# Mutating a minibinder against ribonuclease VapC

The target is ribonuclease VapC from Actinomycetota.

Target sequence: MAAVARYLADTSALARLNRPAVDAALSPLIETGQVATCGMVELEVLYSARNPADYARRQQQLRDGFERLAMPDEVWQRALEVQAALARKSAHRGAALPDLLIAATAERHGVTVLHYDHEYELIAAVTEQSVRWIVPSGTADGT

Starting binder: DEEFRKLVEAIKEKFVEYYKEEGDAEKAFEEALKEYGVEDEKLIEEIRKPFQPFLFVFFFKNQ

Predicted starting complex, target first:
């Protein structure tokens, strides 16, 4: 059975939560349990913590409040396949390593990536997986 | 069910009020639970599940 959540939110979307349009689009999905996490997203969210107390708070919230999507070896193998496909187009450096892993995780679990990062369009051109700008491109540039 | 959902939403609102006064998330949650007479540990843990994603959003967007 696939994941209960329908979405996996990339850090590019989460980092923009303070923007009203992103808050309106993303916060209800998170609060109603529709957004999962995974190890790669958790590493990035925790990496951005400002101090040890913030780190511990985020860690507890992620552990207790989110469906965590597994990242077995097949996810890593799929990320390598996608990178190789991009390399055949001379574009393998166009997708950051975390994005490859997040996309492969979402593909395996049948969930849509919520993002604000054009690299997911490049990945989806190879995989045909569902990806979605959390708000239209160009409307939330910057961090 | 609907009654549980309404209770969780009410606790979220009181949490925000208490957090503004205290600045301590654990105390604010405890005070919000007291406001609605929630003392049963099983019920508290049931409330805590939907409360964690709310807390994530609340703190993450205010950075």
């Amino acid at each position: 059975m696939a994941a209960v959540a329908r979405y996996l939110a990339d850090t590019s979307a989460l980092a923009r939560l303070n923007r009203p349009a992103v808050d309106a689009a993303l916060s209800p999905l998170i609060e109603t349990g529709q957004v999962a996490t995974c190890g790669m997203v958790e590493l990035e969210v925790l990496y951005s913590a400002r101090n040890p107390a913030d780190y511990a708070r985020r860690q507890q919230q992620l552990r207790d409040g989110f469906e965590r999507l597994a990242m077995p070896d097949e996810v890593w193998q799929r990320a390598l396949e996608v990178q190789a496909a991009l390399a055949r187009k001379s574009a393998h450096r166009g997708a950051a390593l975390p994005d490859l892993l997040i996309a492969a995780t979402a593909e395996r679990h049948g969930v849509t990536v919520l993002h604000y990062d054009h690299e997911y369009e490049l990945i989806a051109a190879v995989t045909e997986q569902s990806v979605r700008w959390i708000v239209p491109s160009g409307t939330a540039d910057g961090t | 069910d609907e009654e549980f959902r309404k209770l969780v939403e009410a606790i979220k609102e009181k949490f925000v009020e208490y957090y503004k006064e205290e600045g301590d998330a654990e105390k604010a949650f405890e005070e919000a639970l007291k406001e609605y007479g929630v003392e049963d540990e099983k019920l508290i843990e049931e409330i805590r599940k939907p409360f964690q994603p709310f807390l994530f959003v609340f703190f993450f967007k205010n950075q």

All structures and outcomes here are computed rather than measured, so real binding may differ.

## 1. F56I+Q63R

In binder helix 3, Phe56 nestles against the target's Val45, Gln61, Leu62 and Phe66. The binder's terminal Gln63 hydrogen-bonds to target Arg58 and has a backbone hydrogen bond with Arg50.

The mutant is a far poorer predicted binder than the starting design, which remains the parent. It cannot be placed reliably on the target. Losing either the ring's broad hydrophobic surface or the terminal hydrogen bonds could be responsible.

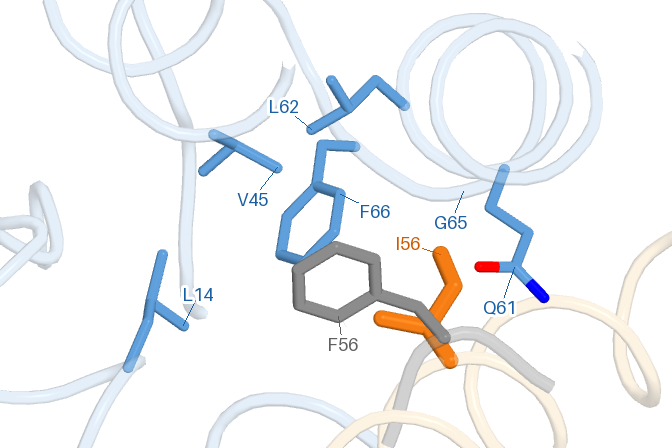
F56I, with the old side chain gray, the new one orange, and target residues including Val45, Leu62 and Phe66 blue. The close-ups each come from a single predicted structure, whose polar contacts are dashed; the description keeps to bonds found in a majority of the models.

## 2. F56L+K61H

Leucine replaces Phe56 in that largely hydrophobic patch. Histidine replaces Lys61, which lies against target Leu17 and forms a salt bridge with Asp23.

This pair underperforms badly in silico, with no dependable binding geometry. Leucine may underfill the patch, and a mostly neutral histidine is an unlikely substitute in a salt bridge.

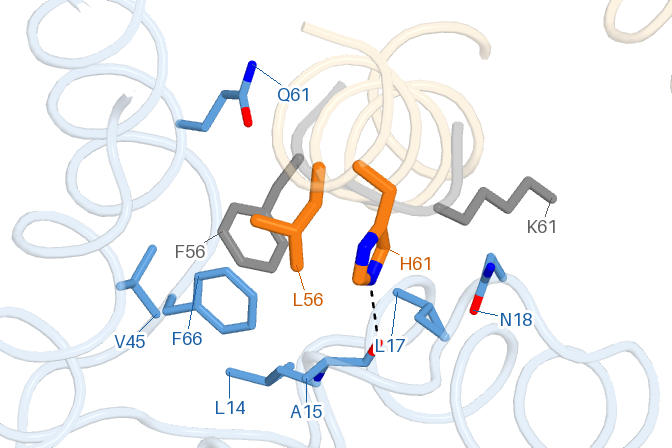
F56L+K61H near target Leu17, Val45 and Phe66.

## 3. F56V+F59I+K61E

Along with the Phe56 ring and the Lys61 salt bridge, this mutant alters Phe59, which rests on target Arg57.

It is predicted to bind far more weakly, and its placement is uncertain. Both rings give way to smaller side chains, and glutamate would probably repel target Asp23.

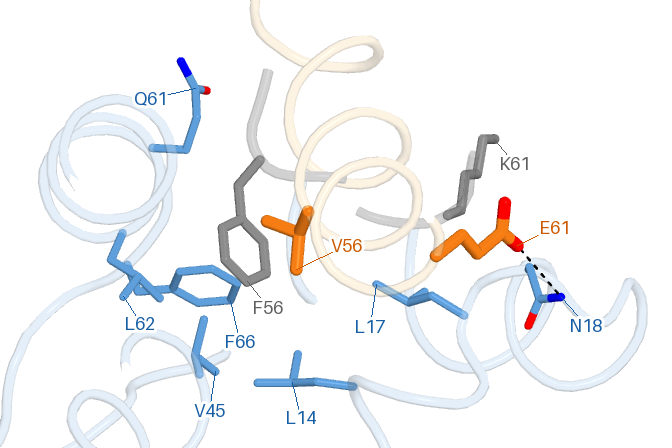
F56V+K61E near target Leu17, Leu62 and Phe66.

## 4. P53T+F56H

Pro53 in helix 3 touches target Ile30 and Gly65, one turn from where Phe56 meets target Leu62 and Phe66.

The result is a much poorer predicted binder with no trustworthy pose. Histidine keeps a ring at position 56, but perhaps one too small and polar for these neighbours.

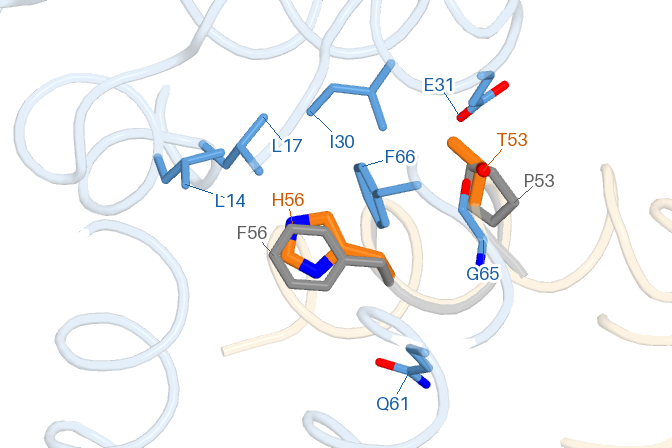
P53T+F56H laid onto the parent's pose, near target Ile30, Gly65 and Phe66.

## 5. F56I+V57M

Two adjacent residues change: Phe56, facing the patch around target Phe66, and Val57, facing target Ser27 and Ile30.

In silico, the mutant falls far short of the parent and finds no convincing placement. Every mutant so far loses Phe56, making that the common suspect, although it never changes alone.

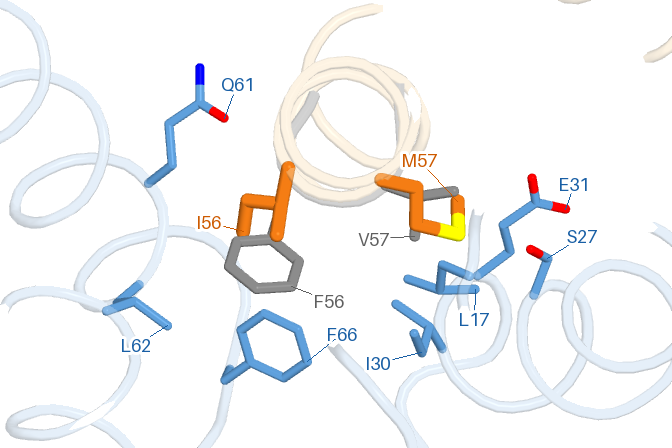
F56I+V57M near target Ser27, Ile30 and Phe66.

## 6. K49N+P53Y

Lys49 in helix 3 only grazes target Gly65, while Pro53 sits against both Gly65 and Ile30.

Predicted binding is weaker, and the pose is too uncertain to read contacts from. Tyrosine may be too bulky here, though K49N could also contribute.

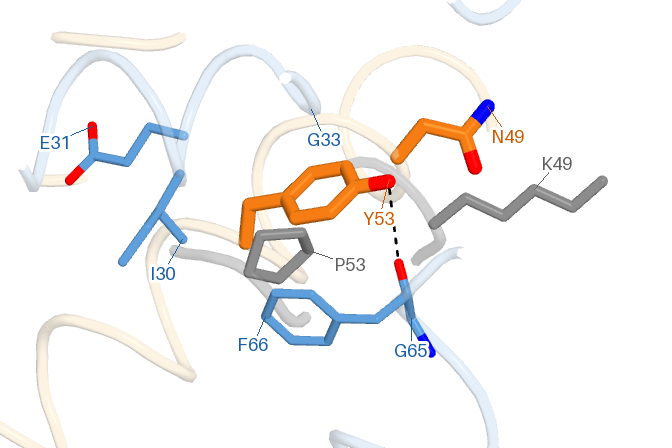
K49N+P53Y near target Ile30, Glu31 and Gly65.

## 7. E26D+P53L

Glu26 in helix 2 has no consistent target contact. Pro53, beside target Ile30 and Gly65, now becomes leucine.

The mutant outperforms the parent in silico, and both mutations carry forward. Leu53 keeps proline's partners and adds target Glu31 and Phe66, while binder Gln52 loses touch with Gly65. A flexible aliphatic side chain plausibly fills this site better than proline or tyrosine, though its effect is not separated from E26D.

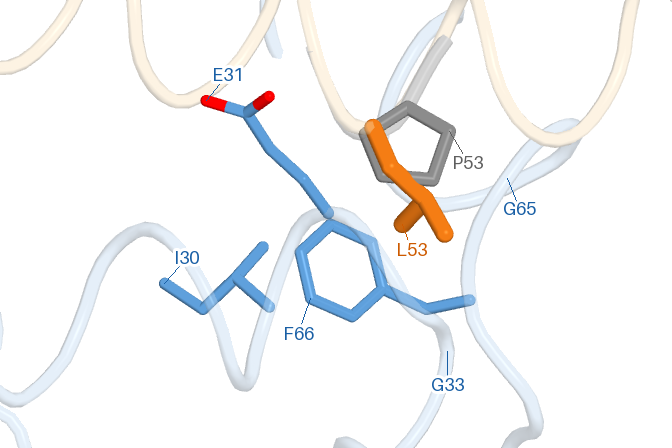
P53L among target Ile30, Glu31, Gly65 and Phe66.

## 8. A25I+Q52V

Ala25 in helix 2 makes no lasting contact, and Gln52 in helix 3 leans on target Asp64.

This is a better predicted binder and becomes the parent. Val52 meets target Gln61, Asp64 and Gly65, while Ile25 brushes Arg57. Compact valine may fit more snugly against the target helix, where glycine leaves room, but either mutation could help.

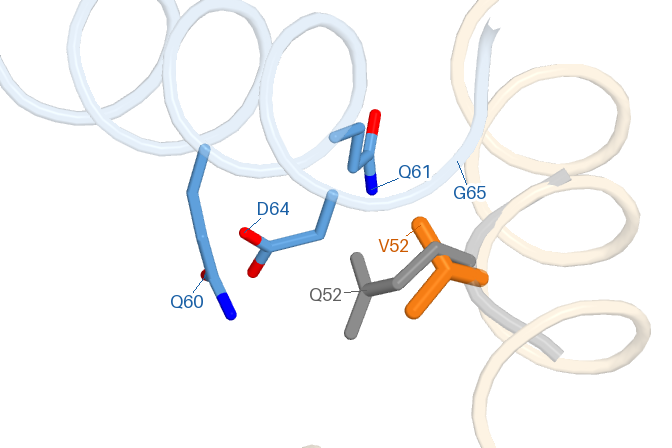
Q52V beside target Gln61, Asp64 and Gly65.

## 9. L55H+F56Y+F60V

In this parent, Leu55 skims target Gln61, Phe56 contacts target Val45, Gln61 and Phe66, and Phe60 covers target Leu14, Leu17, Val45 and Arg58.

The mutant is predicted to bind much more weakly, with no reliable pose. Tyrosine may bury a hydroxyl without a partner, and valine may be too short for the target's leucines. Histidine's share is unknown.

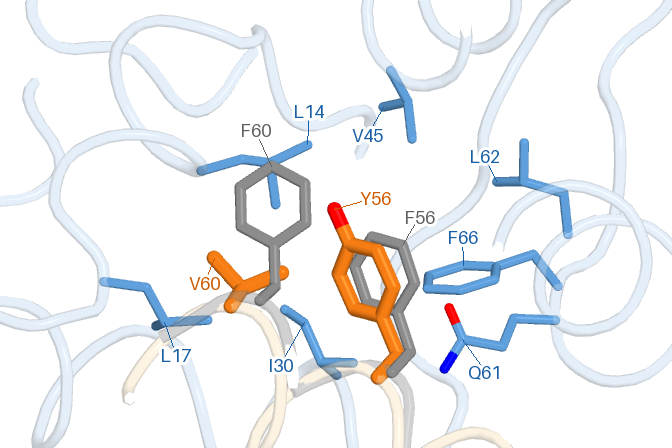
F56Y+F60V near target Leu14, Leu17, Val45 and Phe66.

## 10. D1S+E17K+F60M

Neither the binder's N-terminal Asp1 nor Glu17 in helix 1 steadily contacts the target. Phe60 spans target Leu14, Leu17, Val45 and Arg58.

The combination is predicted to bind more tightly, so all three mutations join the parent. Met60 retains only the two leucines. Elsewhere, binder Tyr19 now lies against target Arg57 and hydrogen-bonds to Gln60, which binder Ile25 also touches. Target Glu31 loses its salt bridge with binder Lys12, but also its unfavorable proximity to binder Glu9.

Flexible methionine may let the binder settle differently, though the charge changes could matter too.

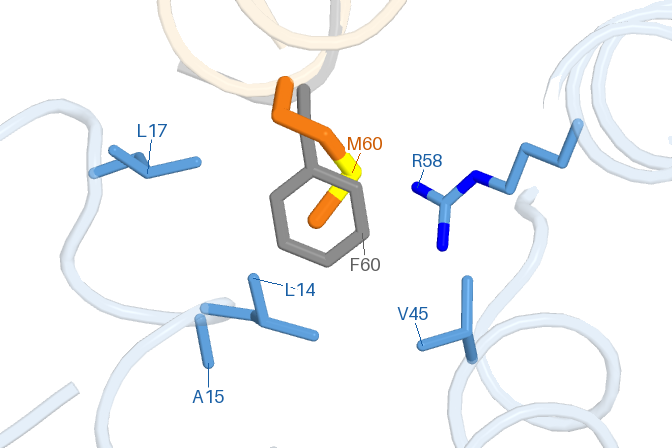
F60M near target Leu14, Leu17, Val45 and Arg58.

## 11. R5E+V57I

Arg5 in helix 1 has no regular target partner, and Val57 sits on target Ser27 and Ile30.

The mutant underperforms in silico. Ile57 additionally reaches target Glu31, whose salt bridge with binder Lys12 returns. Binder Lys61 gains target Asn18, and Gln63 regains its backbone hydrogen bond with target Arg50. However, Tyr19 and Ile25 lose their hold on target Arg57 and Gln60, so the extra bulk may tilt the binder away from that edge.

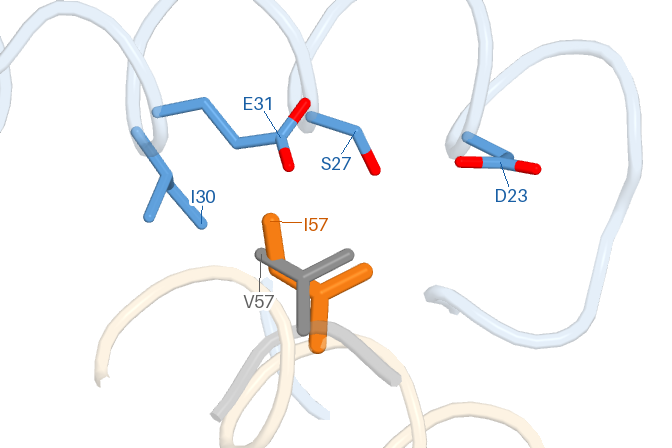
V57I beside target Ser27, Ile30 and Glu31.

## 12. K49T+L55S

Lys49 lightly contacts target Asp64 and Gly65, and Leu55 rests against target Gln61.

This is a poorer predicted binder. Thr49 settles on Gly65, Ser55 hydrogen-bonds to Gln61 and the Lys12 salt bridge reappears, but the Tyr19 and Ile25 contacts vanish. A hydrogen bond that competes with water may not repay the loss of leucine's packing.

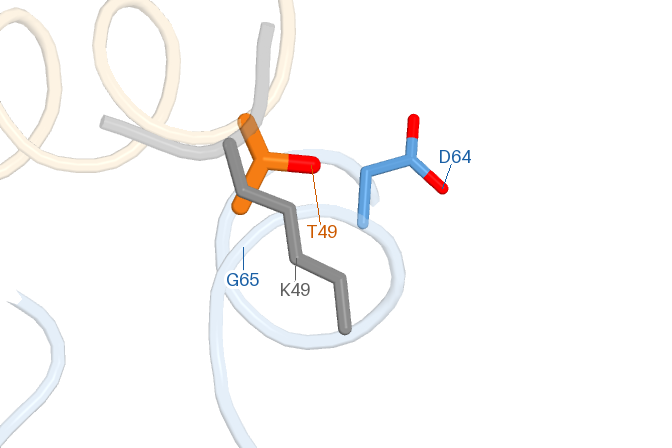
K49T beside target Asp64 and Gly65.

## 13. E13R+I25P

Glu13 in helix 1 has no persistent target contact, whereas Ile25 touches target Gln60.

Modelled binding weakens. Neither new residue engages the target. Tyr19 loses its contacts, and binder Arg48 loses its salt bridge with target Asp64, although Lys12 regains its own. Proline lacks a backbone amide hydrogen and isoleucine's reach, so it may unsettle helix 2 and the packing nearby.

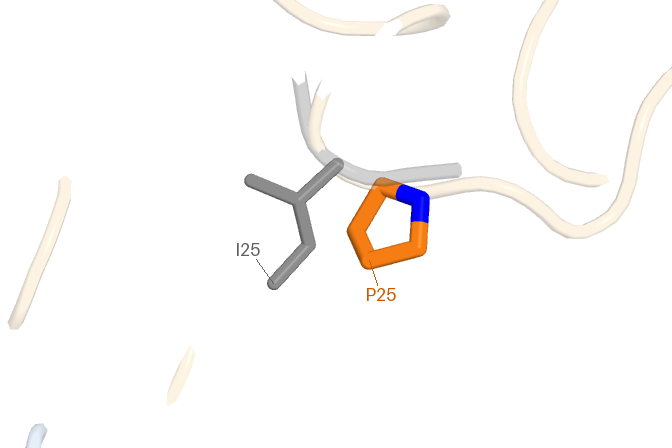
I25P with the parent laid onto the new pose and no target residue close enough to draw.

## 14. E13K+E31L+V57I

The binder's Glu13 and Glu31, in helices 1 and 2, lack steady target partners. Val57 contacts target Ser27 and Ile30.

The mutant underperforms the parent in silico. Ile57 again adds the target's Glu31, which pairs with binder Lys12 but also lies near the like-charged Glu9. Lys61 picks up target Asn18, while Tyr19 and Ile25 disengage. The resemblance to mutant 11 points toward V57I.

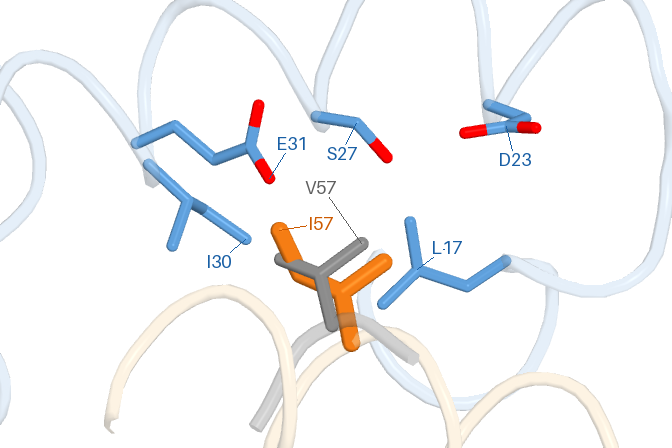
V57I near target Asp23, Ser27, Ile30 and Glu31.

## 15. V16T+F54Y+L55S

Val16 in helix 1 makes no sustained target contact. In helix 3, Phe54 lies against target Glu31 and Leu55 against target Gln61.

These mutations give a poorer predicted binder. Tyr54 only grazes Glu31, and Ser55 again hydrogen-bonds to Gln61. Binder Ile25 shifts from target Gln60 to Arg57, binder Asp26 replaces Tyr19 as Gln60's hydrogen-bond partner, and the Arg48 salt bridge breaks. Trading nonpolar packing for hydroxyl groups seems costly, though no single mutation can be blamed.

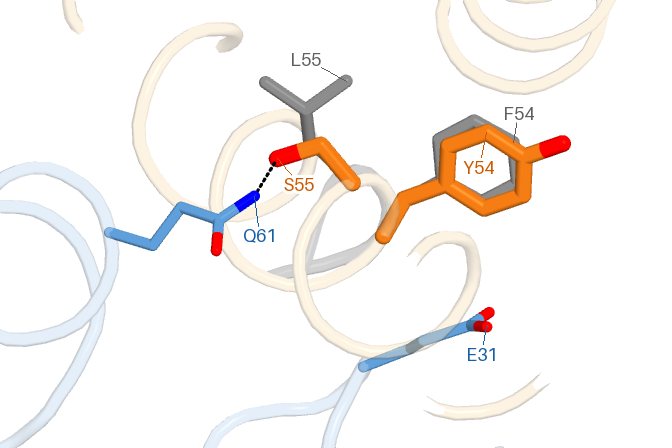
F54Y+L55S beside target Glu31 and Gln61.

## 16. P50L+V57I

Pro50 in helix 3 makes glancing contact with target Glu31, and Val57 meets target Ser27 and Ile30.

The pair is predicted to bind more weakly. Leu50 finds no steady partner, while Ile57 adds Glu31. Once more, Lys12 and Lys61 gain contacts as Tyr19 and Ile25 lose theirs. This suggests isoleucine is too large at position 57, although the same losses also occur without it.

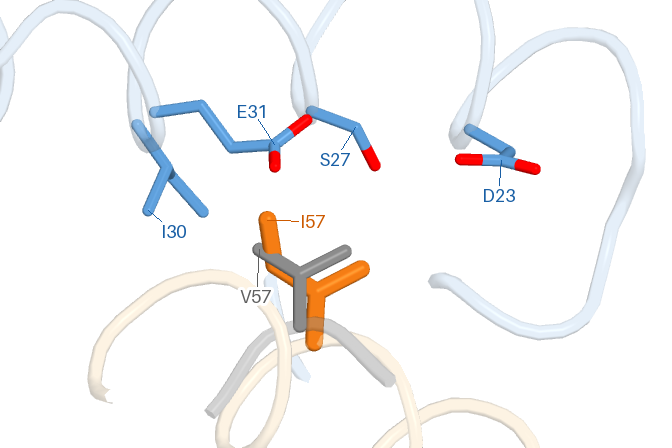
V57I facing target Ser27, Ile30 and Glu31.

## What the predictions favor for VapC

The best design is mutant 10, a far better predicted binder than the start, with a confidently modelled interface. It carries D1S+E17K+A25I+E26D+Q52V+P53L+F60M.

Final binder: SEEFRKLVEAIKEKFVKYYKEEGDIDKAFEEALKEYGVEDEKLIEEIRKPFVLFLFVFFMKNQ

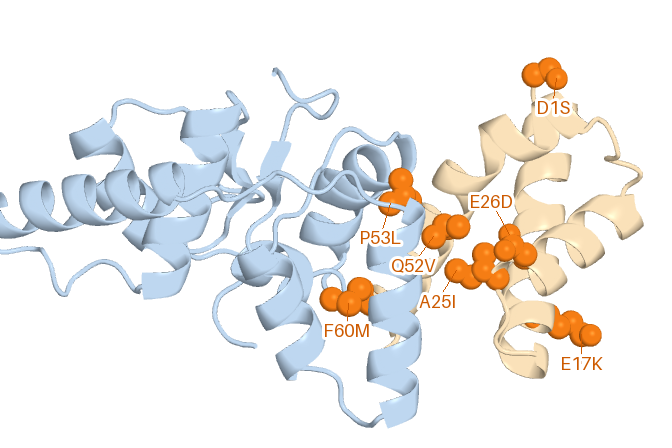
The final complex, with the target pale blue, the binder pale orange and side chains that differ from the start as orange spheres.

The predictions favor a largely hydrophobic face on binder helix 3, though every preference is inferred from combined mutations. Phe56 sits centrally against target Gln61, Leu62 and Phe66. Around it, the favored residues are compact valines at 52 and 57, leucine at 53 for target Ile30 and Phe66, and methionine at 60 for target Leu14 and Leu17. Binder Phe54, Leu55 and Phe59 add nonpolar packing against polar target side chains.

At the rim, the favored design pairs binder Arg48 and Lys61 with target Asp64 and Asp23, respectively, and holds Tyr19 and Ile25 against the target's Arg57 and Gln60 edge.

The predictions argue most strongly against replacing Phe56. They also discourage enlarging Val57, or placing tyrosine at 53, serine at 55 or proline at 25. A new contact is worth weighing against those lost elsewhere, since several mutants gain local interactions yet are poorer predicted binders.